Scientist: The starting design is a 94-residue minibinder against a bAvd-like domain-containing protein from Chloroflexota, possibly just one domain of it.

Target: MNESPVFTRTYDLLLWLIPQVQGFPRAYRFSLSERIQNIALDFQDQLIAAGKSRASQRQTHLRQADVRLEQLRLWMRFARDQKLISVPQYEHFARMVTETGNCLGGWIKDEMGSK

Starting design: SNLSPEEEEAEVKAFDEADKAFVKKRDELFAAFKKEKGKDSPEEIVDEMLESPKFKKMMKAYAEVMGLGPEQQAKIAKIVRMLILEAEAEKASQ

The two are predicted to dock like this:
């Protein structure tokens, strides 16, 4: 059983996030909603791939996961600015992403090490 | 007024076709601008594309199908800009 906090936090983030973006008005579903969902799912895919990889391949997947998390922050901030999510909804998102990012950051540091 | 199941299905199909056409034309137009303006930054290229008559024509056609007012069109143009720049940044990192 995988007990790593980053995987649990990612699952909880996706469970909350996907229904929110699927509820966007029709005009934004094909472009904005689809992009956010793809970023979020690819973030999870990169973490899973990192867990199944070693050495430089693992580091590559972790860097890609980090990029996806930053993209997710950018797009969700845009969604808030367009009033597609409320400020409290964005704050909930931001808390989850910060907690997940702290876990990811720790993993990245462990893999880079002093060496 | 109530739409029949057939009328609802036709409307969804029209929206889906408009989305696909818009994305295809967007990507073709950016590729054409990139080929012509290759020395410019991606930001400069996409901003020129967004101001072009071809982009304005495709946005107008899309907006008519989707029922979009000027504010929604401006938001979609910004989304287009962000999507293109994100994709270009990923290519440059490879």
């Amino acid at each position: 059983m995988n007990e790593s906090p980053v995987f649990t936090r990612t699952y909880d983030l996706l469970l909350w996030l996907i229904p929110q973006v699927q509820g966007f008005p029709r005009a934004y579903r094909f472009s904005l909603s689809e992009r956010i969902q793809n970023i979020a799912l690819d973030f999870q895919d990169q973490l899973i791939a990192a867990g199944k990889s070693r050495a430089s391949q693992r580091q590559t997947h972790l860097r890609q996961a980090d990029v996806r998390l930053e993209q997710l922050r950018l797009w969700m901030r845009f969604a808030r600015d367009q009033k597609l999510i409320s400020v409290p909804q964005y704050e909930h998102f931001a808390r989850m992403v910060t907690e997940t990012g702290n876990c990811l950051g720790g993993w990245i540091k462990d893999e880079m090490g002093s060496k | 007024s109530n739409l029949s199941p057939e009328e609802e299905e036709a409307e969804v199909k029209a929206f889906d076709e408009a989305d696909k056409a818009f994305v295809k034309k967007r990507d073709e137009l950016f590729a054409a601008f990139k080929k012509e303006k290759g020395k410019d930054s991606p930001e400069e290229i996409v901003d020129e594309m967004l101001e072009s008559p071809k982009f304005k024509k495709m946005m107008k056609a899309y907006a008519e199908v989707m029922g979009l007012g000027p504010e929604q069109q401006a938001k979609i143009a910004k989304i287009v800009r962000m999507l293109i720049l994100e994709a270009e940044a990923e290519k440059a990192s490879q």

How does it sit?

Colleague: Every structure, gain, loss and tie here is computed rather than measured. The binder's helix 4 lays I79, M82 and L83 on a largely hydrophobic target patch of Y28, L32, L74, W75 and F78, while its E86 and E90 form salt bridges with target R35. On helix 1, binder D16 and D19 pair with target R26, and V23 rests on target F30.

Scientist: What does D19A+K75G do?

Colleague: It is predicted to improve binding and becomes the running best. Binder position 19 gives up its salt bridge to target R26 but stays against F30. Glycine at binder 75 only grazes the target, where lysine lay against Y28 and Q82 and hydrogen-bonded to the Q82 backbone. Meanwhile, binder K20 reaches target F30 and binder Y62 reaches target A27. Smaller side chains may let the binder settle better, though neither mutation can be credited separately.

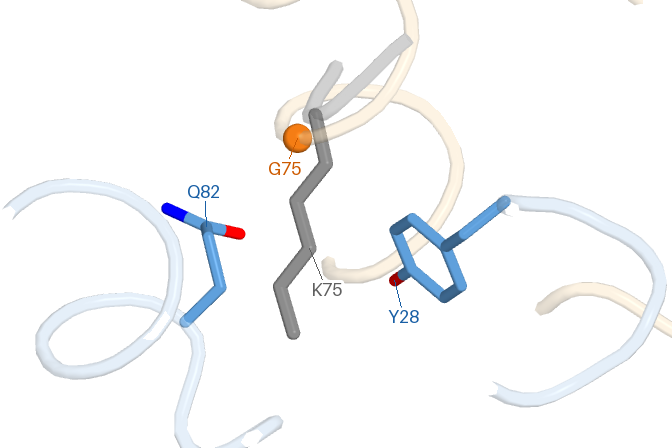
Binder K75G beside target Y28 and Q82, with the old side chain gray, the new orange and target residues blue. Only one of the repeated predictions is pictured each time, with dashes for its possible hydrogen bonds; the discussion ignores those that don't recur across predictions.

Scientist: And I79A on top of that?

Colleague: That design is more likely to bind, by the model, and is the new running best. The isoleucine in helix 4 touched target Y28, L32, W75 and F78, whereas alanine touches only F78. Lost contacts don't explain a gain, but perhaps the branched side chain was holding the helix off the surface.

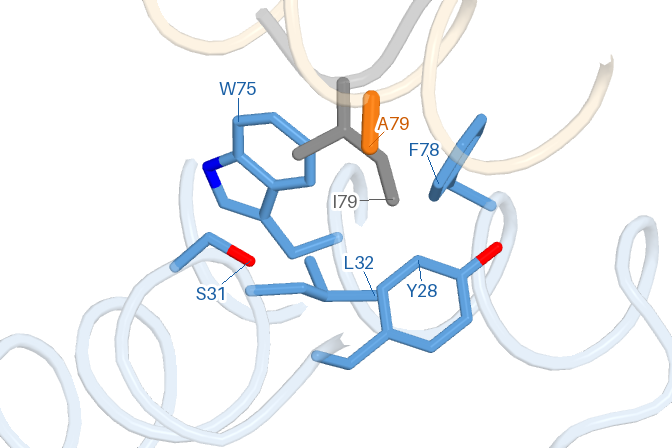
Binder I79A with target Y28, S31, L32, W75 and F78.

Scientist: What about M82P+E86D?

Colleague: Predicted binding is sharply reduced, and no reliable pose emerges. Binder M82 covered target L74, W75 and F78, while binder E86 paired with R35 and hydrogen-bonded to W75. Proline tends to disrupt a helix, and aspartate has a shorter reach than glutamate, so either could be responsible.

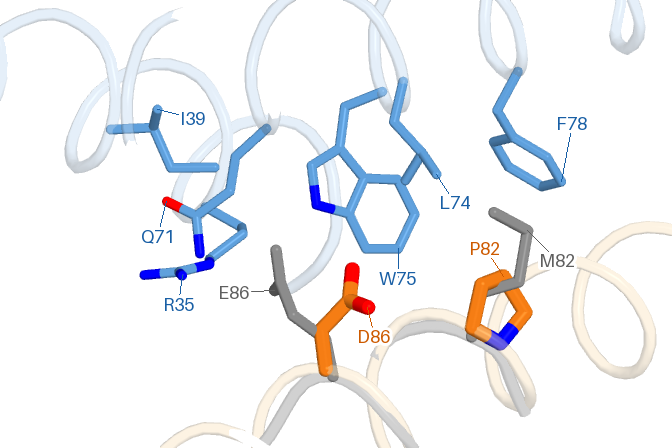
Binder M82P+E86D laid onto the earlier pose, with target R35, L74, W75 and F78.

Scientist: How does G75Q fare?

Colleague: It is expected to hurt badly. The binder's glycine only skims target Y28, F78 and Q82, and with glutamine the model cannot place the binder with confidence. The starting design accommodated lysine here, so helix 4 may now sit in a way that leaves less room.

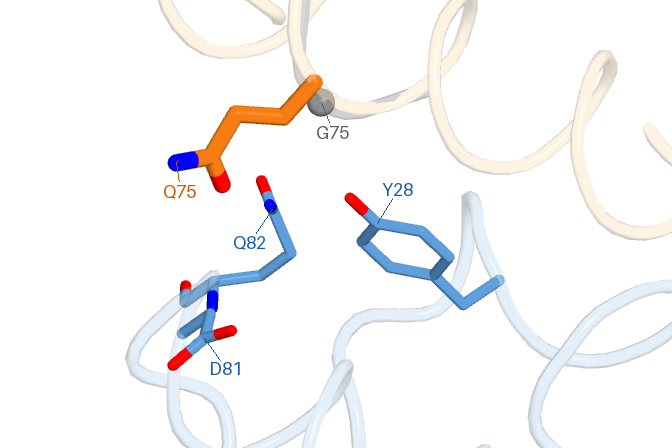
Binder G75Q laid onto the earlier pose, with target Y28, D81 and Q82.

Scientist: And G75R+A79L?

Colleague: It scores far below the running best, again without a dependable pose. Both mutations add bulk where small binder residues lie near target F78. Crowding is plausible, but their separate shares are unknown.

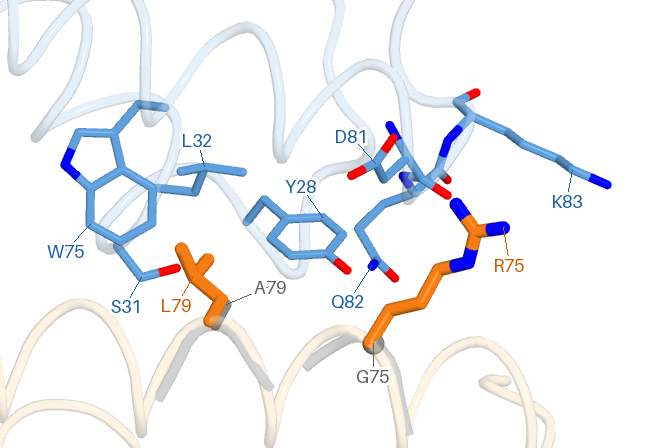
Binder G75R+A79L laid onto the earlier pose, with target Y28, L32, W75 and Q82.

Scientist: What happens with Y62E+I76V?

Colleague: The pair is predicted to impair binding. Binder Y62, in helix 3, lay against target A27 and hydrogen-bonded to its backbone, while glutamate makes no lasting contact. Valine at binder 76 stays on target Y28 and adds a backbone hydrogen bond to it. Losing the tyrosine looks the likelier cause, though this design cannot separate them.

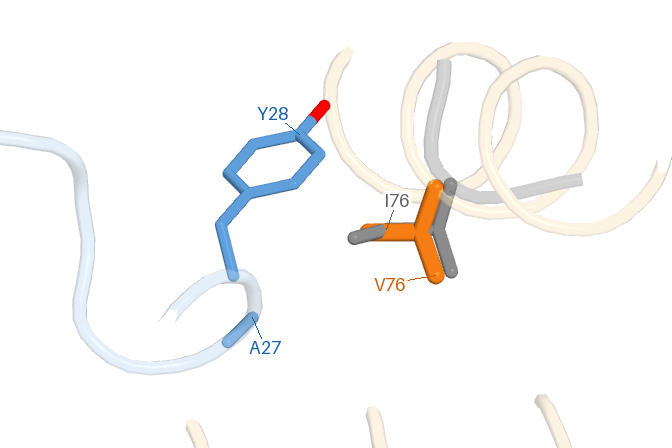
Binder I76V with target A27 and Y28.

Scientist: What about V12E+F15Q, in helix 1?

Colleague: Predicted binding is improved, and both mutations carry forward in the running best. Binder V12 hardly reached target R26, but glutamate lies against it and forms a salt bridge. Q15 keeps the phenylalanine's contact with that arginine, and binder D16 now rests against it and pairs with it too. Acidic and polar neighbours probably suit the positive charge, although the credit belongs to the pair.

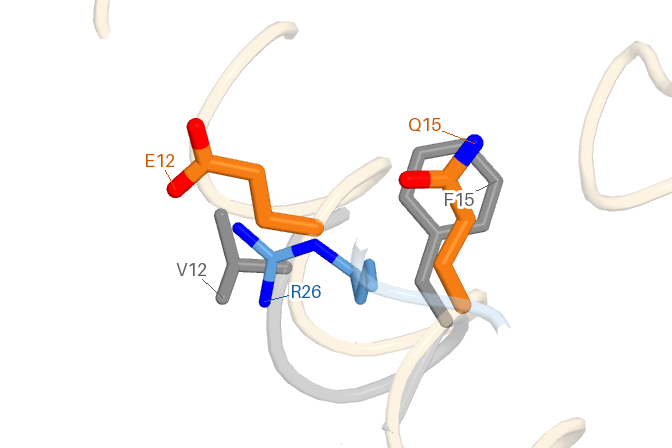
Binder V12E+F15Q with target R26.

Scientist: And A19I?

Colleague: The binder is much less likely to bind, by the model. Alanine touched target F30, and isoleucine touches R26 as well. Binder M66 also reaches R26, and Q15 trades packing for a hydrogen bond to it, but E12 loses its salt bridge and D16 its packing there. The extra bulk seems to disturb the arginine's acidic partners.

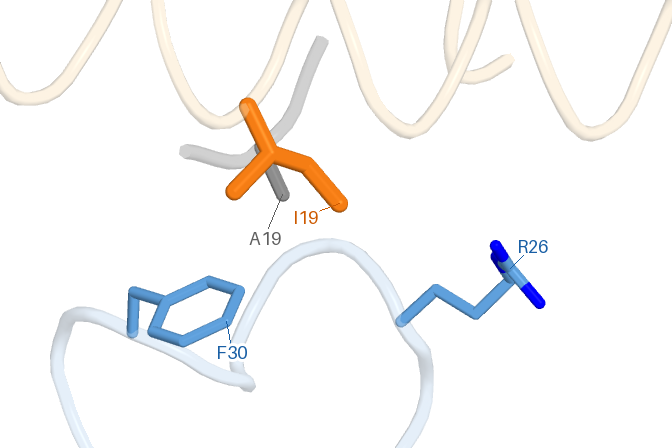
Binder A19I with target R26 and F30.

Scientist: What does I76V do alone?

Colleague: Predicted binding is essentially unchanged, so the running best keeps isoleucine. Valine at this helix 4 position lets go of target A27, stays on Y28 and gains a backbone hydrogen bond to it, apparently an even trade. That points to Y62E as the cause of the earlier loss, although helix 1 has changed since.

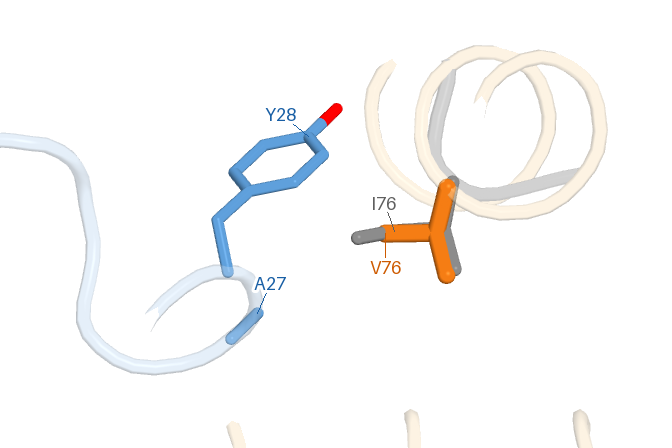
Binder I76V with target A27 and Y28.

Scientist: How about K20A+L83F?

Colleague: Together they are expected to hurt a great deal. Binder K20 rested on target F30, which alanine no longer holds. Phenylalanine at binder 83 keeps the leucine's contacts with target R35 and W75 but loses S31. Despite gains elsewhere, including a salt bridge from binder E90 to target R68, binder D16 stops packing against target R26 and F30. Lost coverage of F30 or an awkwardly large ring could each contribute.

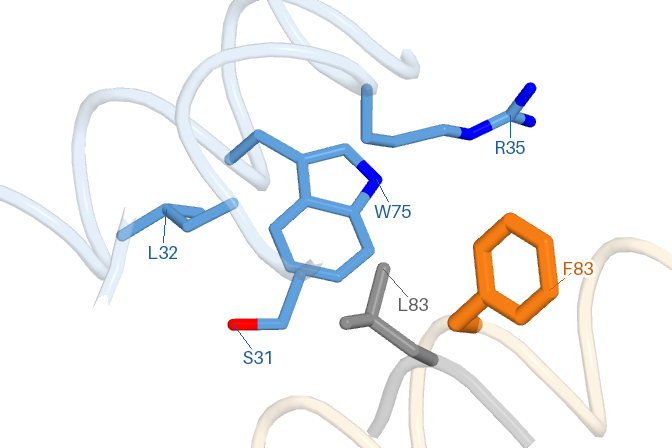
Binder L83F with target S31, L32, R35 and W75.

Scientist: And L68Y+E86R?

Colleague: This design scores far below the running best. Tyrosine at binder loop position 68 keeps the leucine's contact with target A27 and adds a hydrogen bond to its backbone. Arginine at binder 86 lies against target L74 and W75, but the salt bridge to R35 and hydrogen bond to W75 are gone, and the pose moves. A positive charge near R35 is the natural suspect, though it isn't isolated.

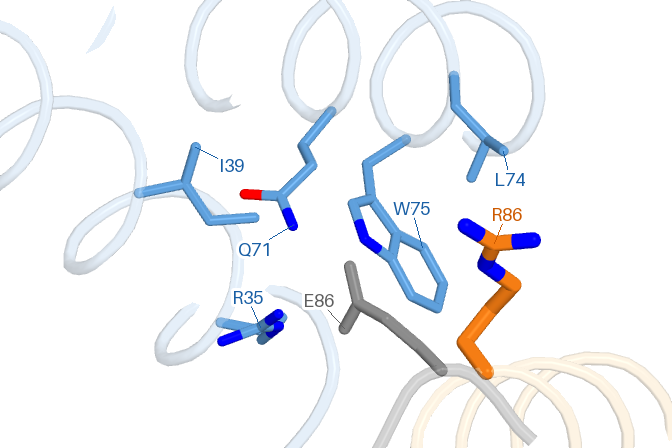
Binder E86R with target R35, Q71, L74 and W75.

Scientist: What about D16E?

Colleague: It is predicted to impair binding. The binder's aspartate forms salt bridges with target R26 and R29 and nestles against R26 and F30. Glutamate keeps only F30, although binder Q15 gains a hydrogen bond to R26. The charge is the same, so the longer side chain presumably misplaces it.

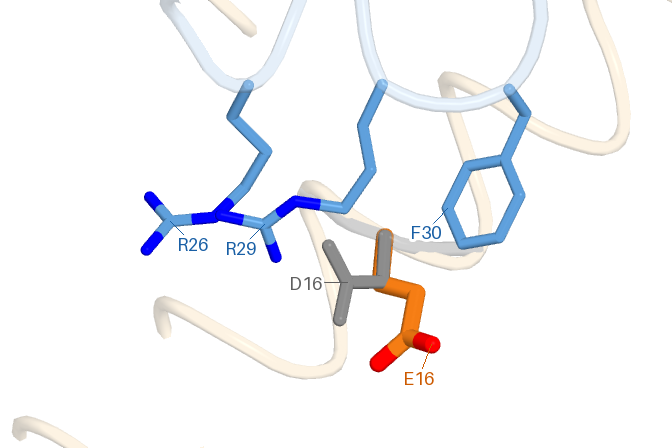
Binder D16E with target R26, R29 and F30.

Scientist: And V23D?

Colleague: Predicted binding is greatly reduced. Both residues at this helix 1 position touch target F30, but aspartate puts a charge against the nonpolar ring, where shedding its water is probably costly. Binder D16 also loses its packing against target R26.

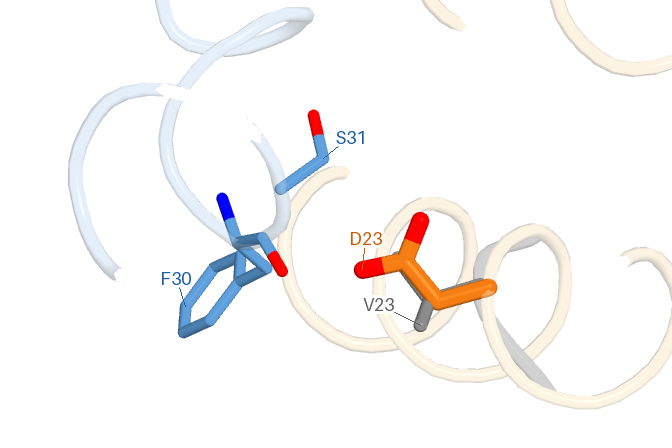
Binder V23D with target F30 and S31.

Scientist: What comes of M66K+E90Q?

Colleague: The model makes it far less likely to bind. Binder M66 sat against target A27, while lysine merely brushes A27 and R26. Binder E90 had a salt bridge to target R35 and a hydrogen bond to Q71, and glutamine scarcely reaches either. Both mutations make the binder more positive near target arginines, so either may matter.

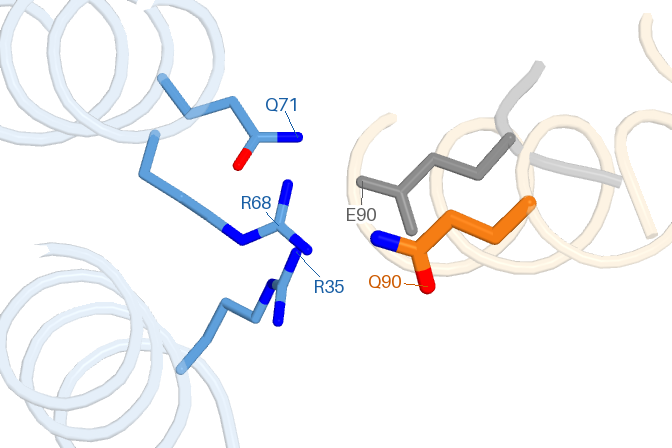
Binder E90Q with target R35, R68 and Q71.

Scientist: And A19I+A79K?

Colleague: It is expected to hurt severely, and the pose becomes uncertain. The binder's alanines lay against target F30 and F78, respectively. Lysine would bring bulk and charge to an aromatic patch, but A19I already does poorly alone, so the lysine's share is unclear.

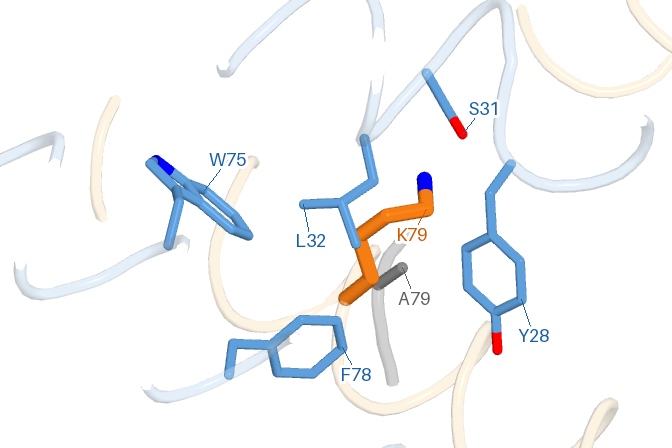
Binder A79K with target Y28, L32, W75 and F78.

Scientist: What does Y62W do?

Colleague: It scores below the running best. Tryptophan still rests on target A27 but loses the tyrosine's hydrogen bond to that backbone, and binder I76 slips off A27. Glutamate also lacked this bond, which suggests that a well-placed hydroxyl matters here.

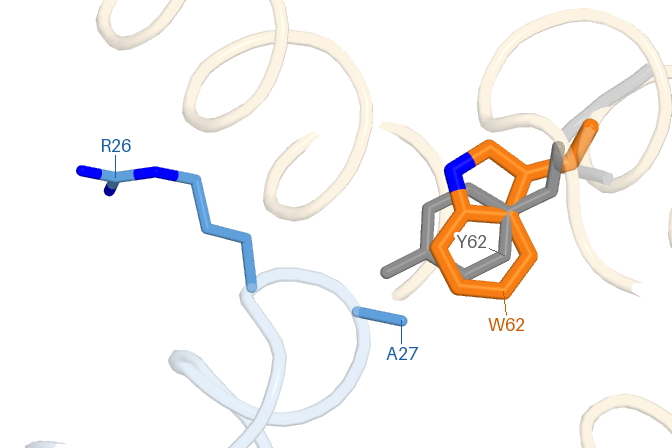
Binder Y62W with target R26 and A27.

Scientist: Which design is best overall?

Colleague: The one carrying V12E+F15Q+D19A+K75G+I79A. It is much more likely to bind than the start, by the model, and its interface is predicted with confidence.

Final design: SNLSPEEEEAEEKAQDEAAKAFVKKRDELFAAFKKEKGKDSPEEIVDEMLESPKFKKMMKAYAEVMGLGPEQQAGIAKAVRMLILEAEAEKASQ

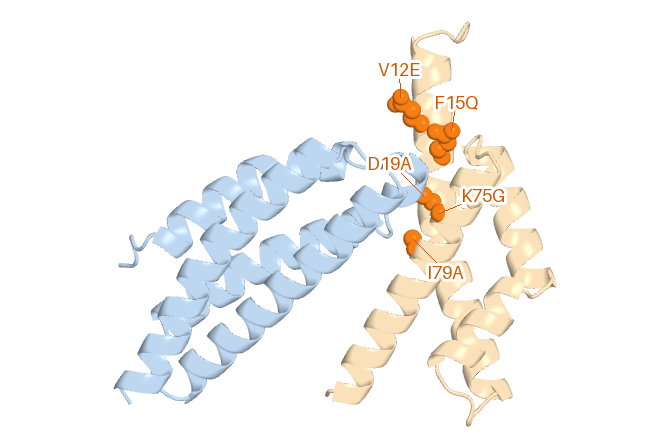
The final complex, with the target pale blue, the binder pale orange and side chains that differ from the start as orange spheres.

Scientist: So what does this target want from a binder?

Colleague: The predictions favor acids placed to meet its arginines: binder E12 and D16 at target R26, with Q15 alongside and D16 also reaching R29, and binder E86 and E90 at target R35. They favor nonpolar cover from binder V23 on target F30, and from binder M82 and L83 around target W75. Binder Y62 supplies a hydrogen bond to the backbone of target A27, while binder 76 accepts isoleucine or valine. Support for Q15, M82, L83, E86 and E90 is less direct, since those positions only change alongside others.

The predictions also favor small residues, with alanine at binder 19 and 79 and glycine at 75. They argue against added bulk at those positions, a longer acid at 16, aspartate at 23 and, more tentatively, proline in helix 4 or positive charge facing the target's arginines.